A minibinder against a pentapeptide repeat-containing protein from Sporofaciens musculi

Target sequence: MFRCNYYKTNLIRADFSDAVINESSLKSAKCMRGNFRKIHMYQVDANRTNFNNANLMNAELQKTNLKSTQFVEANLWGVTFHQCIFLSDNFTKANLDECVIKNSESP

Starting binder, 89 residues: MTEKEIRERLKELIKKAMEGDKKAEEELKKLLEKLKKSGKYNGELAIILQSLVEAMEDNAFEVKDGEIRIKKSSPEAREAFIFILKLLN

Folding the sequences together gives this model.
Amino acid sequence: MFRCNYYKTNLIRADFSDAVINESSLKSAKCMRGNFRKIHMYQVDANRTNFNNANLMNAELQKTNLKSTQFVEANLWGVTFHQCIFLSDNFTKANLDECVIKNSESP
Amino acid sequence: MTEKEIRERLKELIKKAMEGDKKAEEELKKLLEKLKKSGKYNGELAIILQSLVEAMEDNAFEVKDGEIRIKKSSPEAREAFIFILKLLN
């Protein structure tokens, strides 16, 4: 999926498992309770996206804007964060086990 | 040290530790203990420093190959991981 625009889109309970999303926008999207297992995000604008209660298990997030993104009670087990932007994020009750932070200078 | 200086020094040491620099890993431990024992810091920074110390004592993180993996997400490990996540990105 390349250059998709989901700005303010209702994606509640949507299934994006194993999707590859490049140069796309999820800005202000409603992604509550969605399935994002093993999603690959590269250069995605996810500013103000709501992932509350979503499943992002084993997702890979690279060069992705996560400012003001909500992860309340999200399953973030095994998520890799690489070159992402964080500001005012909410990780309350999220499952962070096995999450990985990659060095921003890593290829 | 100011909060800005602490963040910059922690960022430097953590990045080196991720690359396998064992000396930086030891300096990080010593710096955290020194800052915690000084009693000069309060509020959010004091909580972060305590969480980092406890996470390291509990071996909550696996550090290798330019990566940090959280193995155990106790309340302290979570706070430490979120801080590191924001510090490095």

The site comprised target strand residues F81, H82 and E98 to K102, together with neighbouring loops. Binder strand 2 paired with this region through backbone hydrogen bonds from I68 and I70, while binder R69 and K71 formed salt bridges with target E98. Binder helix 4 laid F81, I82, I84, L85 and L88 against a hydrophobic patch of target F81, F86, F91, L96, C99 and I101. At either end of that helix, binder R78 and N89 hydrogen-bonded to the target backbone.

All structures and binding outcomes were computed, and none was measured in the lab. Each variant was compared with the parent sequence, the best design up to that point. Changed positions always belong to the binder.

1. The changes K to V at position 15, I to L at position 68 and I to F at position 70 improved predicted binding. Both strand positions kept their backbone hydrogen bonds, and binder F70 lay against target L96, where isoleucine had met target C99. Binder F81 also reached target L96, while V15, in helix 1, remained peripheral. Fuller coverage of the hydrophobic patch may have helped, although no change was isolated. All three were carried forward.

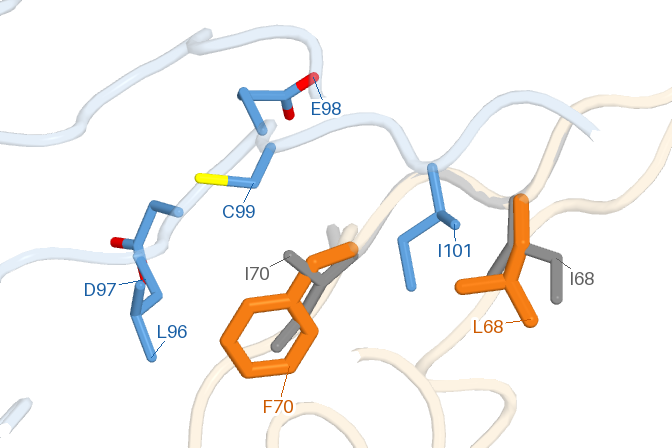
I to F at 70 and I to L at 68 near target L96, C99 and I101, with old side chains gray, new ones orange and target residues blue. Dashes in these pictures mark polar contacts in a single prediction; a bond that most other predictions lack is treated as absent in the text.

2. With F to L at position 70, F to W at position 81 and N to R at position 89, predicted binding was greatly reduced. Binder L70 kept the contacts of phenylalanine, but the bulkier W81 exchanged target L96 for target F81. Binder R89 bonded to the backbone of target F86 instead of C84, and binder L88 lost target I101. Tryptophan may have altered how the helix sat.

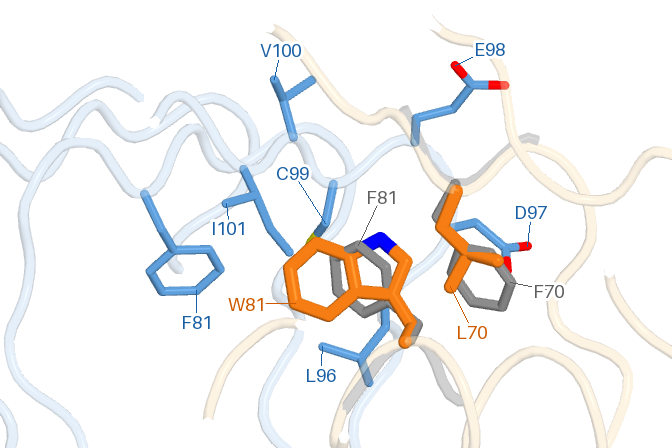
F to W at 81 and F to L at 70 near target F81, L96 and I101.

3. Changing L to I at position 10 and M to F at position 56 improved predicted binding. These positions, in helices 1 and 3, had no lasting target contact before or after, although binder N89 regained contact with target C84. An effect on the binder's own packing was possible, but the contacts offered little explanation. Both changes joined the parent sequence.

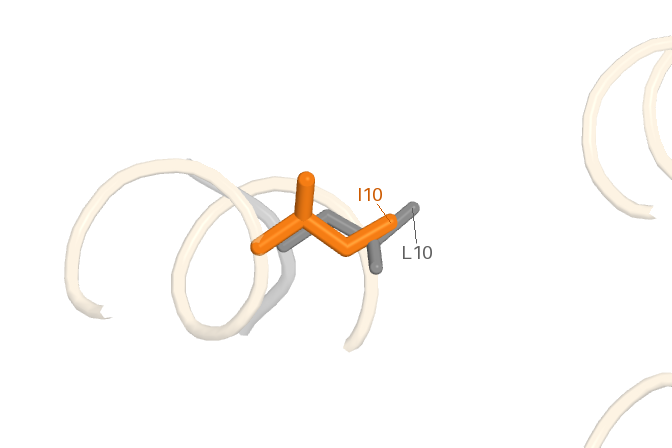
L to I at 10, with no target residue close enough to be drawn.

4. The variant with L to D at position 68, S to A at position 73 and R to E at position 78 had greatly reduced predicted binding. No reliable binding arrangement emerged. Aspartate put a charge on the strand beside hydrophobic target I101, and glutamate could not donate the hydrogen bonds that arginine had made to the backbone of target F91 and A94. Loop residue S73 had only grazed target D97.

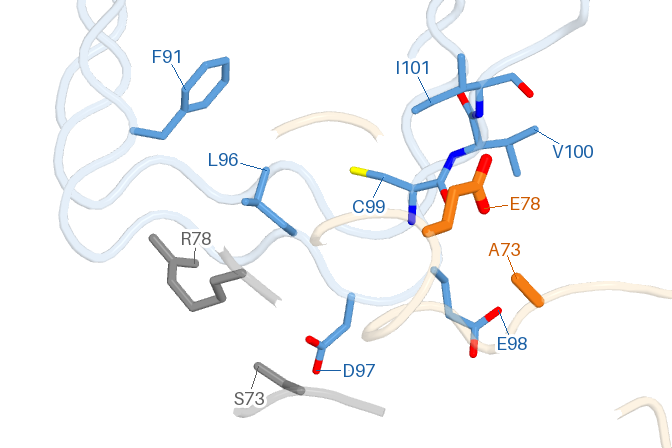
R to E at 78 and S to A at 73, laid onto the parent pose near target F91, L96 and D97.

5. For R to E at position 69 with S to A at position 73, predicted binding was reduced. Binder E69 still touched target V100, but the salt bridge to target E98 gave way to two neighbouring negative charges. Position 73 stayed marginal, so repulsion was the likelier cause.

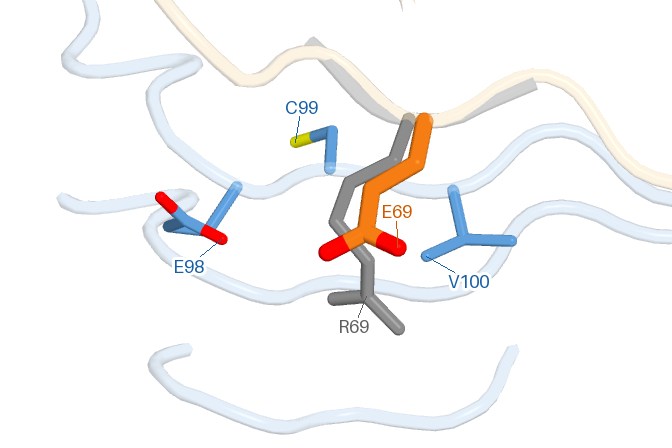
R to E at 69 beside target E98 and V100.

6. Changing K to S at position 71 and N to V at position 89 reduced predicted binding. The short, neutral serine lost the loop's salt bridge to target E98. Valine stayed against target C84 and F86 but lacked the amide that had bonded to the backbone of target Q83 and C84. Either loss could have contributed.

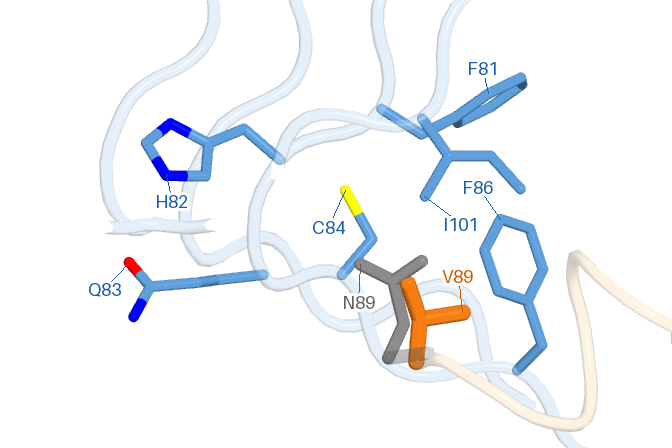
N to V at 89 near target Q83, C84 and F86.

7. With R to N at position 78 and N to Q at position 89, predicted binding was essentially unchanged, and the parent sequence was retained. Binder N78 rested against target L96 and Q89 against target F86, both without the earlier hydrogen bonds to the target backbone. Those bonds therefore appeared dispensable here, perhaps offset by a new one from binder S73 to target D97.

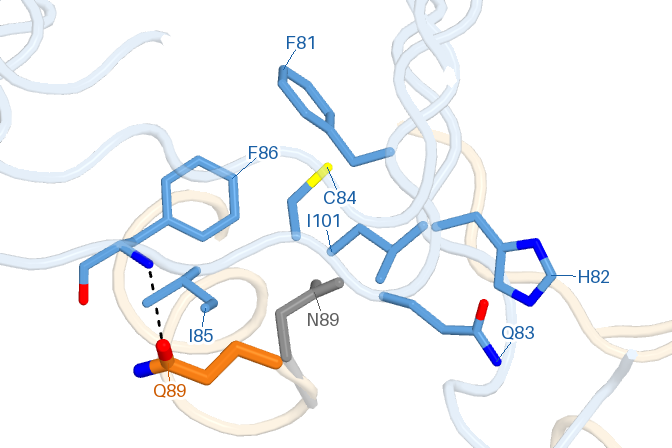
N to Q at 89 near target Q83, C84 and F86.

8. The changes M to H at position 18 and K to Y at position 86 greatly reduced predicted binding. Both residues gained contacts: H18, in helix 1, with target I101 to N103, and Y86, in helix 4, with target F86, L87 and D89. However, binder G66 lost its backbone hydrogen bond to target N103, and binder R69 and K71 fitted less closely against target E98. The rings may have shifted the binder at the expense of its strand pairing.

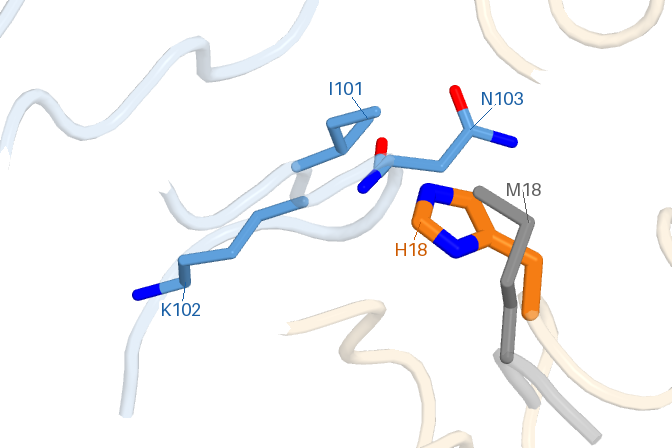
M to H at 18 near target I101 to N103, with the old binder laid onto the new pose.

9. Combining L to V at position 35, Y to P at position 41 and L to Q at position 88 left predicted binding about unchanged, and none was kept. The first two positions made no sustained target contact. Binder Q88 still met target I101 but lost a backbone hydrogen bond to target S104, suggesting that the end of helix 4 could accept a polar residue in this setting.

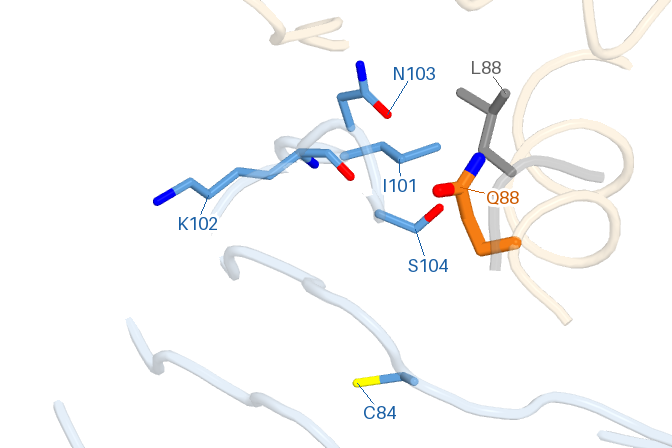
L to Q at 88 near target I101 and S104.

10. With F to V at position 70 and F to M at position 81, predicted binding was greatly reduced. Binder V70 preserved the strand pairing but no longer reached target L96, and M81 lost target C99. Removing both aromatic rings probably left the hydrophobic patch poorly filled.

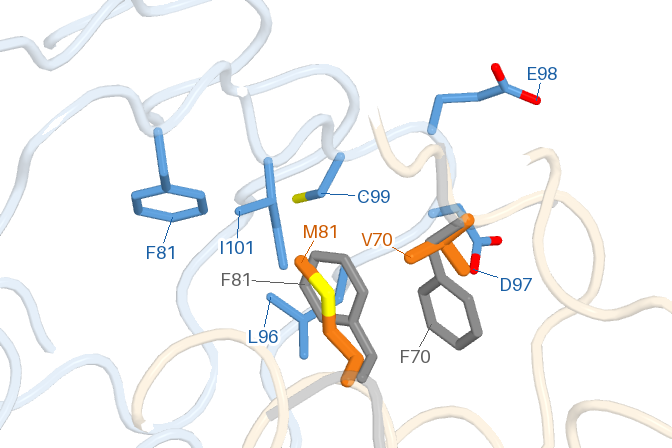
F to V at 70 and F to M at 81 near target L96, C99 and I101.

11. Changing L to W at position 85 and N to L at position 89 greatly reduced predicted binding. Tryptophan touched the same target residues as leucine (F81, F86, F91 and I101), whereas binder L89 kept only target F86. Binder M18 and G66 lost target N103, and binder F81 lost target L96, suggesting that the large ring had displaced the binder.

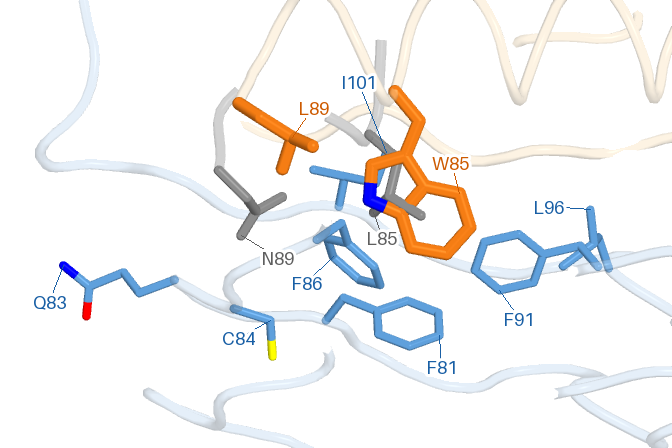
L to W at 85 and N to L at 89 near target F81, F86, F91 and I101.

12. For M to P at position 18, L to E at position 85 and K to I at position 86, predicted binding was greatly reduced. The binder could not be placed with confidence. Glutamate would have brought a charge among the target phenylalanines, and proline could have disturbed helix 1 near target N103. Binder K86 had made only slight contact with target F86.

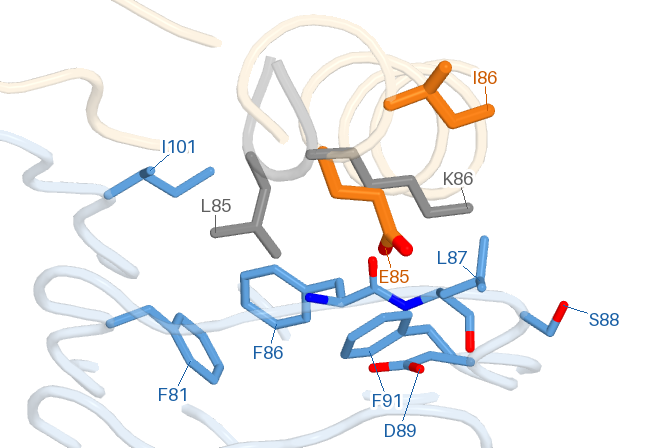
L to E at 85 and K to I at 86 near target F81, F86 and F91.

13. The pair R to I at position 78 and L to Q at position 88 greatly reduced predicted binding. Isoleucine only brushed target L96, and hydrogen bonds to target F91, A94, Q83, C84 and S104 were lost. Similar losses had been tolerated separately in variants 7 and 9, so the contacts did not settle the cause. Isoleucine itself, or the combination, may have been responsible.

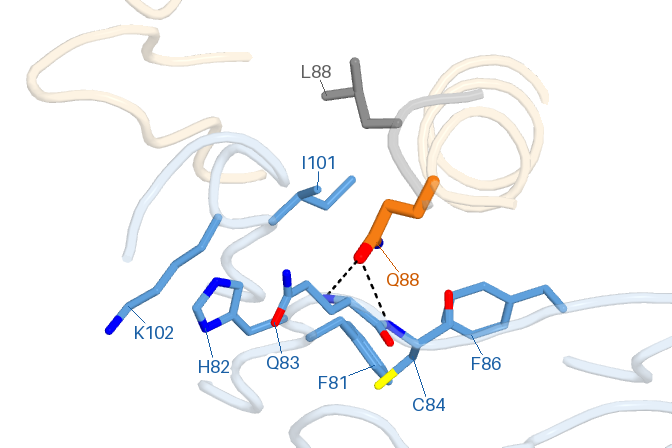
L to Q at 88 near target C84, I101 and K102.

14. With K to P at position 71 and L to M at position 85, predicted binding was greatly reduced. Proline removed one salt bridge to target E98, and binder R69 lost the other. The unbranched methionine kept target F86 and I101 but lost target F81 and F91. Both the charged and the hydrophobic parts of the interface thus lost contacts.

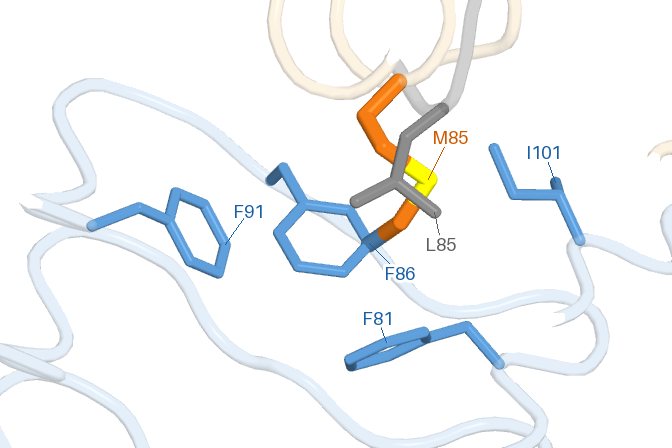
L to M at 85 among target F81, F86, F91 and I101.

15. Changing L to H at position 85 and N to G at position 89 greatly reduced predicted binding. The modelled complex was too uncertain to assign contacts. A polar histidine was probably ill suited to the hydrophobic patch, and glycine left no side chain to meet target C84 and F86.

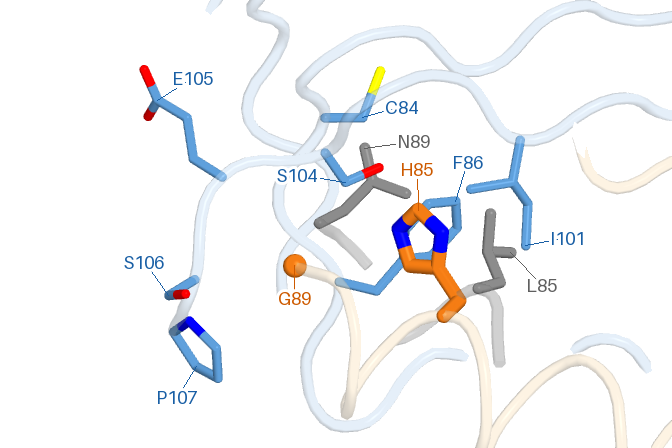
L to H at 85 and N to G at 89 near target C84, F86 and I101.

16. With S to Q at position 51 and I to L at position 84, predicted binding was improved. Position 51, in helix 3, stayed out of steady contact with the target. Binder L84 touched target I101 more lightly than isoleucine had, while binder L68 now rested against it. This repacking may have helped, as may the greater helix-forming tendency of both new residues. Both changes entered the parent sequence.

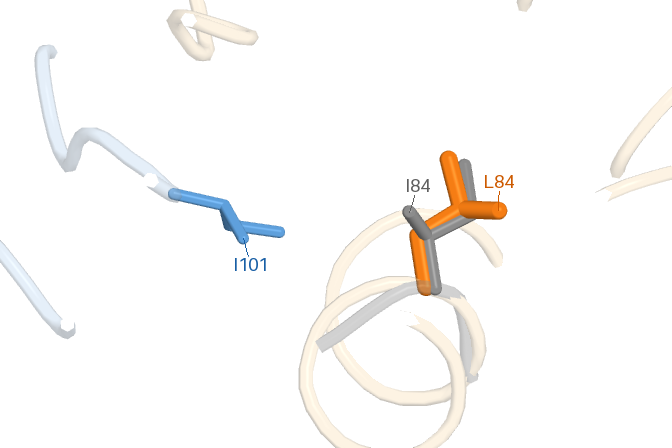
I to L at 84 beside target I101.

17. The changes R to F at position 69 and F to R at position 70 reduced predicted binding. Binder R70 kept the strand pairing and target L96, and gained a salt bridge to target D97. Binder F69 lay against target E98 and V100, but the salt bridges from both positions 69 and 71 to target E98 disappeared. The new charge pair apparently did not compensate.

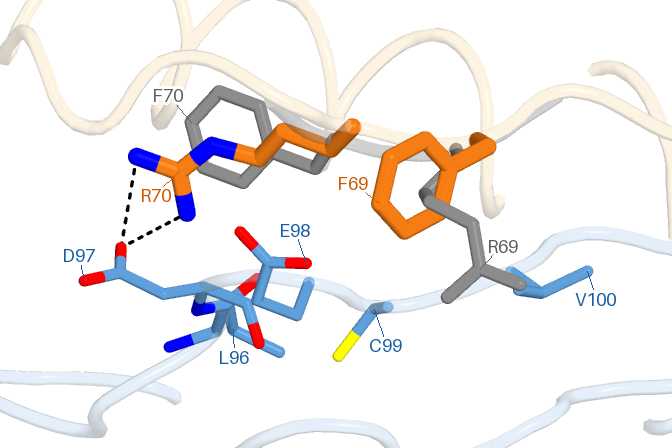
F to R at 70 and R to F at 69 near target L96, D97, E98 and V100.

18. For L to D at position 68, R to P at position 69 and F to I at position 70, predicted binding was greatly reduced. No dependable complex was obtained. Aspartate again replaced a hydrophobic neighbour of target I101, while proline removed a partner of target E98 and probably distorted the strand. Isoleucine at 70 had been compatible with the starting interface, making it the least likely cause.

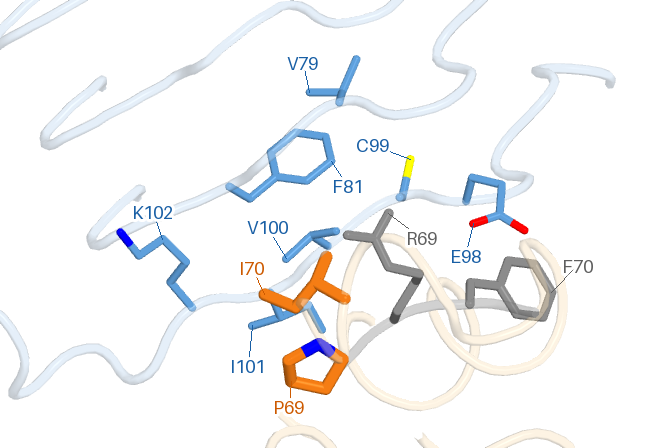
F to I at 70 and R to P at 69, laid onto the parent pose near target E98, C99 and V100.

The best design was variant 16, which also carried the changes from variants 1 and 3. Its interface was modelled with confidence, and its predicted binding was greatly improved over the start.

Final sequence: MTEKEIRERIKELIVKAMEGDKKAEEELKKLLEKLKKSGKYNGELAIILQQLVEAFEDNAFEVKDGELRFKKSSPEAREAFIFLLKLLN

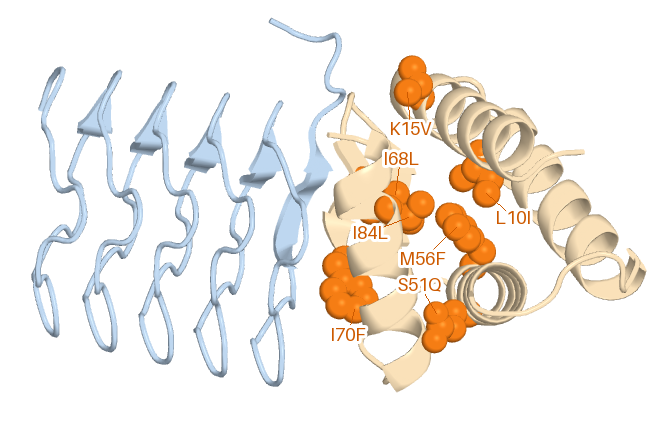
The final complex, with the target pale blue, the binder pale orange and side chains that differ from the start as orange spheres.

Because changes were always made together, preferences at single positions remained inferences. The predictions favored a binder strand paired with target E98 to I101, with leucine at binder position 68, phenylalanine at 70, and positive side chains at 69 and 71 facing target E98. On helix 4, they favored phenylalanine at 81 and leucine at 84 and 85 over the hydrophobic patch. Binder positions 78 and 89 accepted alternative polar side chains.

The predictions argued against acidic residues at binder positions 68 and 69, proline in or beside the pairing strand, and added bulk at 81. Every variant that replaced binder L85, whether with a larger, more flexible, polar or charged residue, had greatly reduced predicted binding. Extra contacts at the margins were not favored when they came with the loss of contacts along the strand.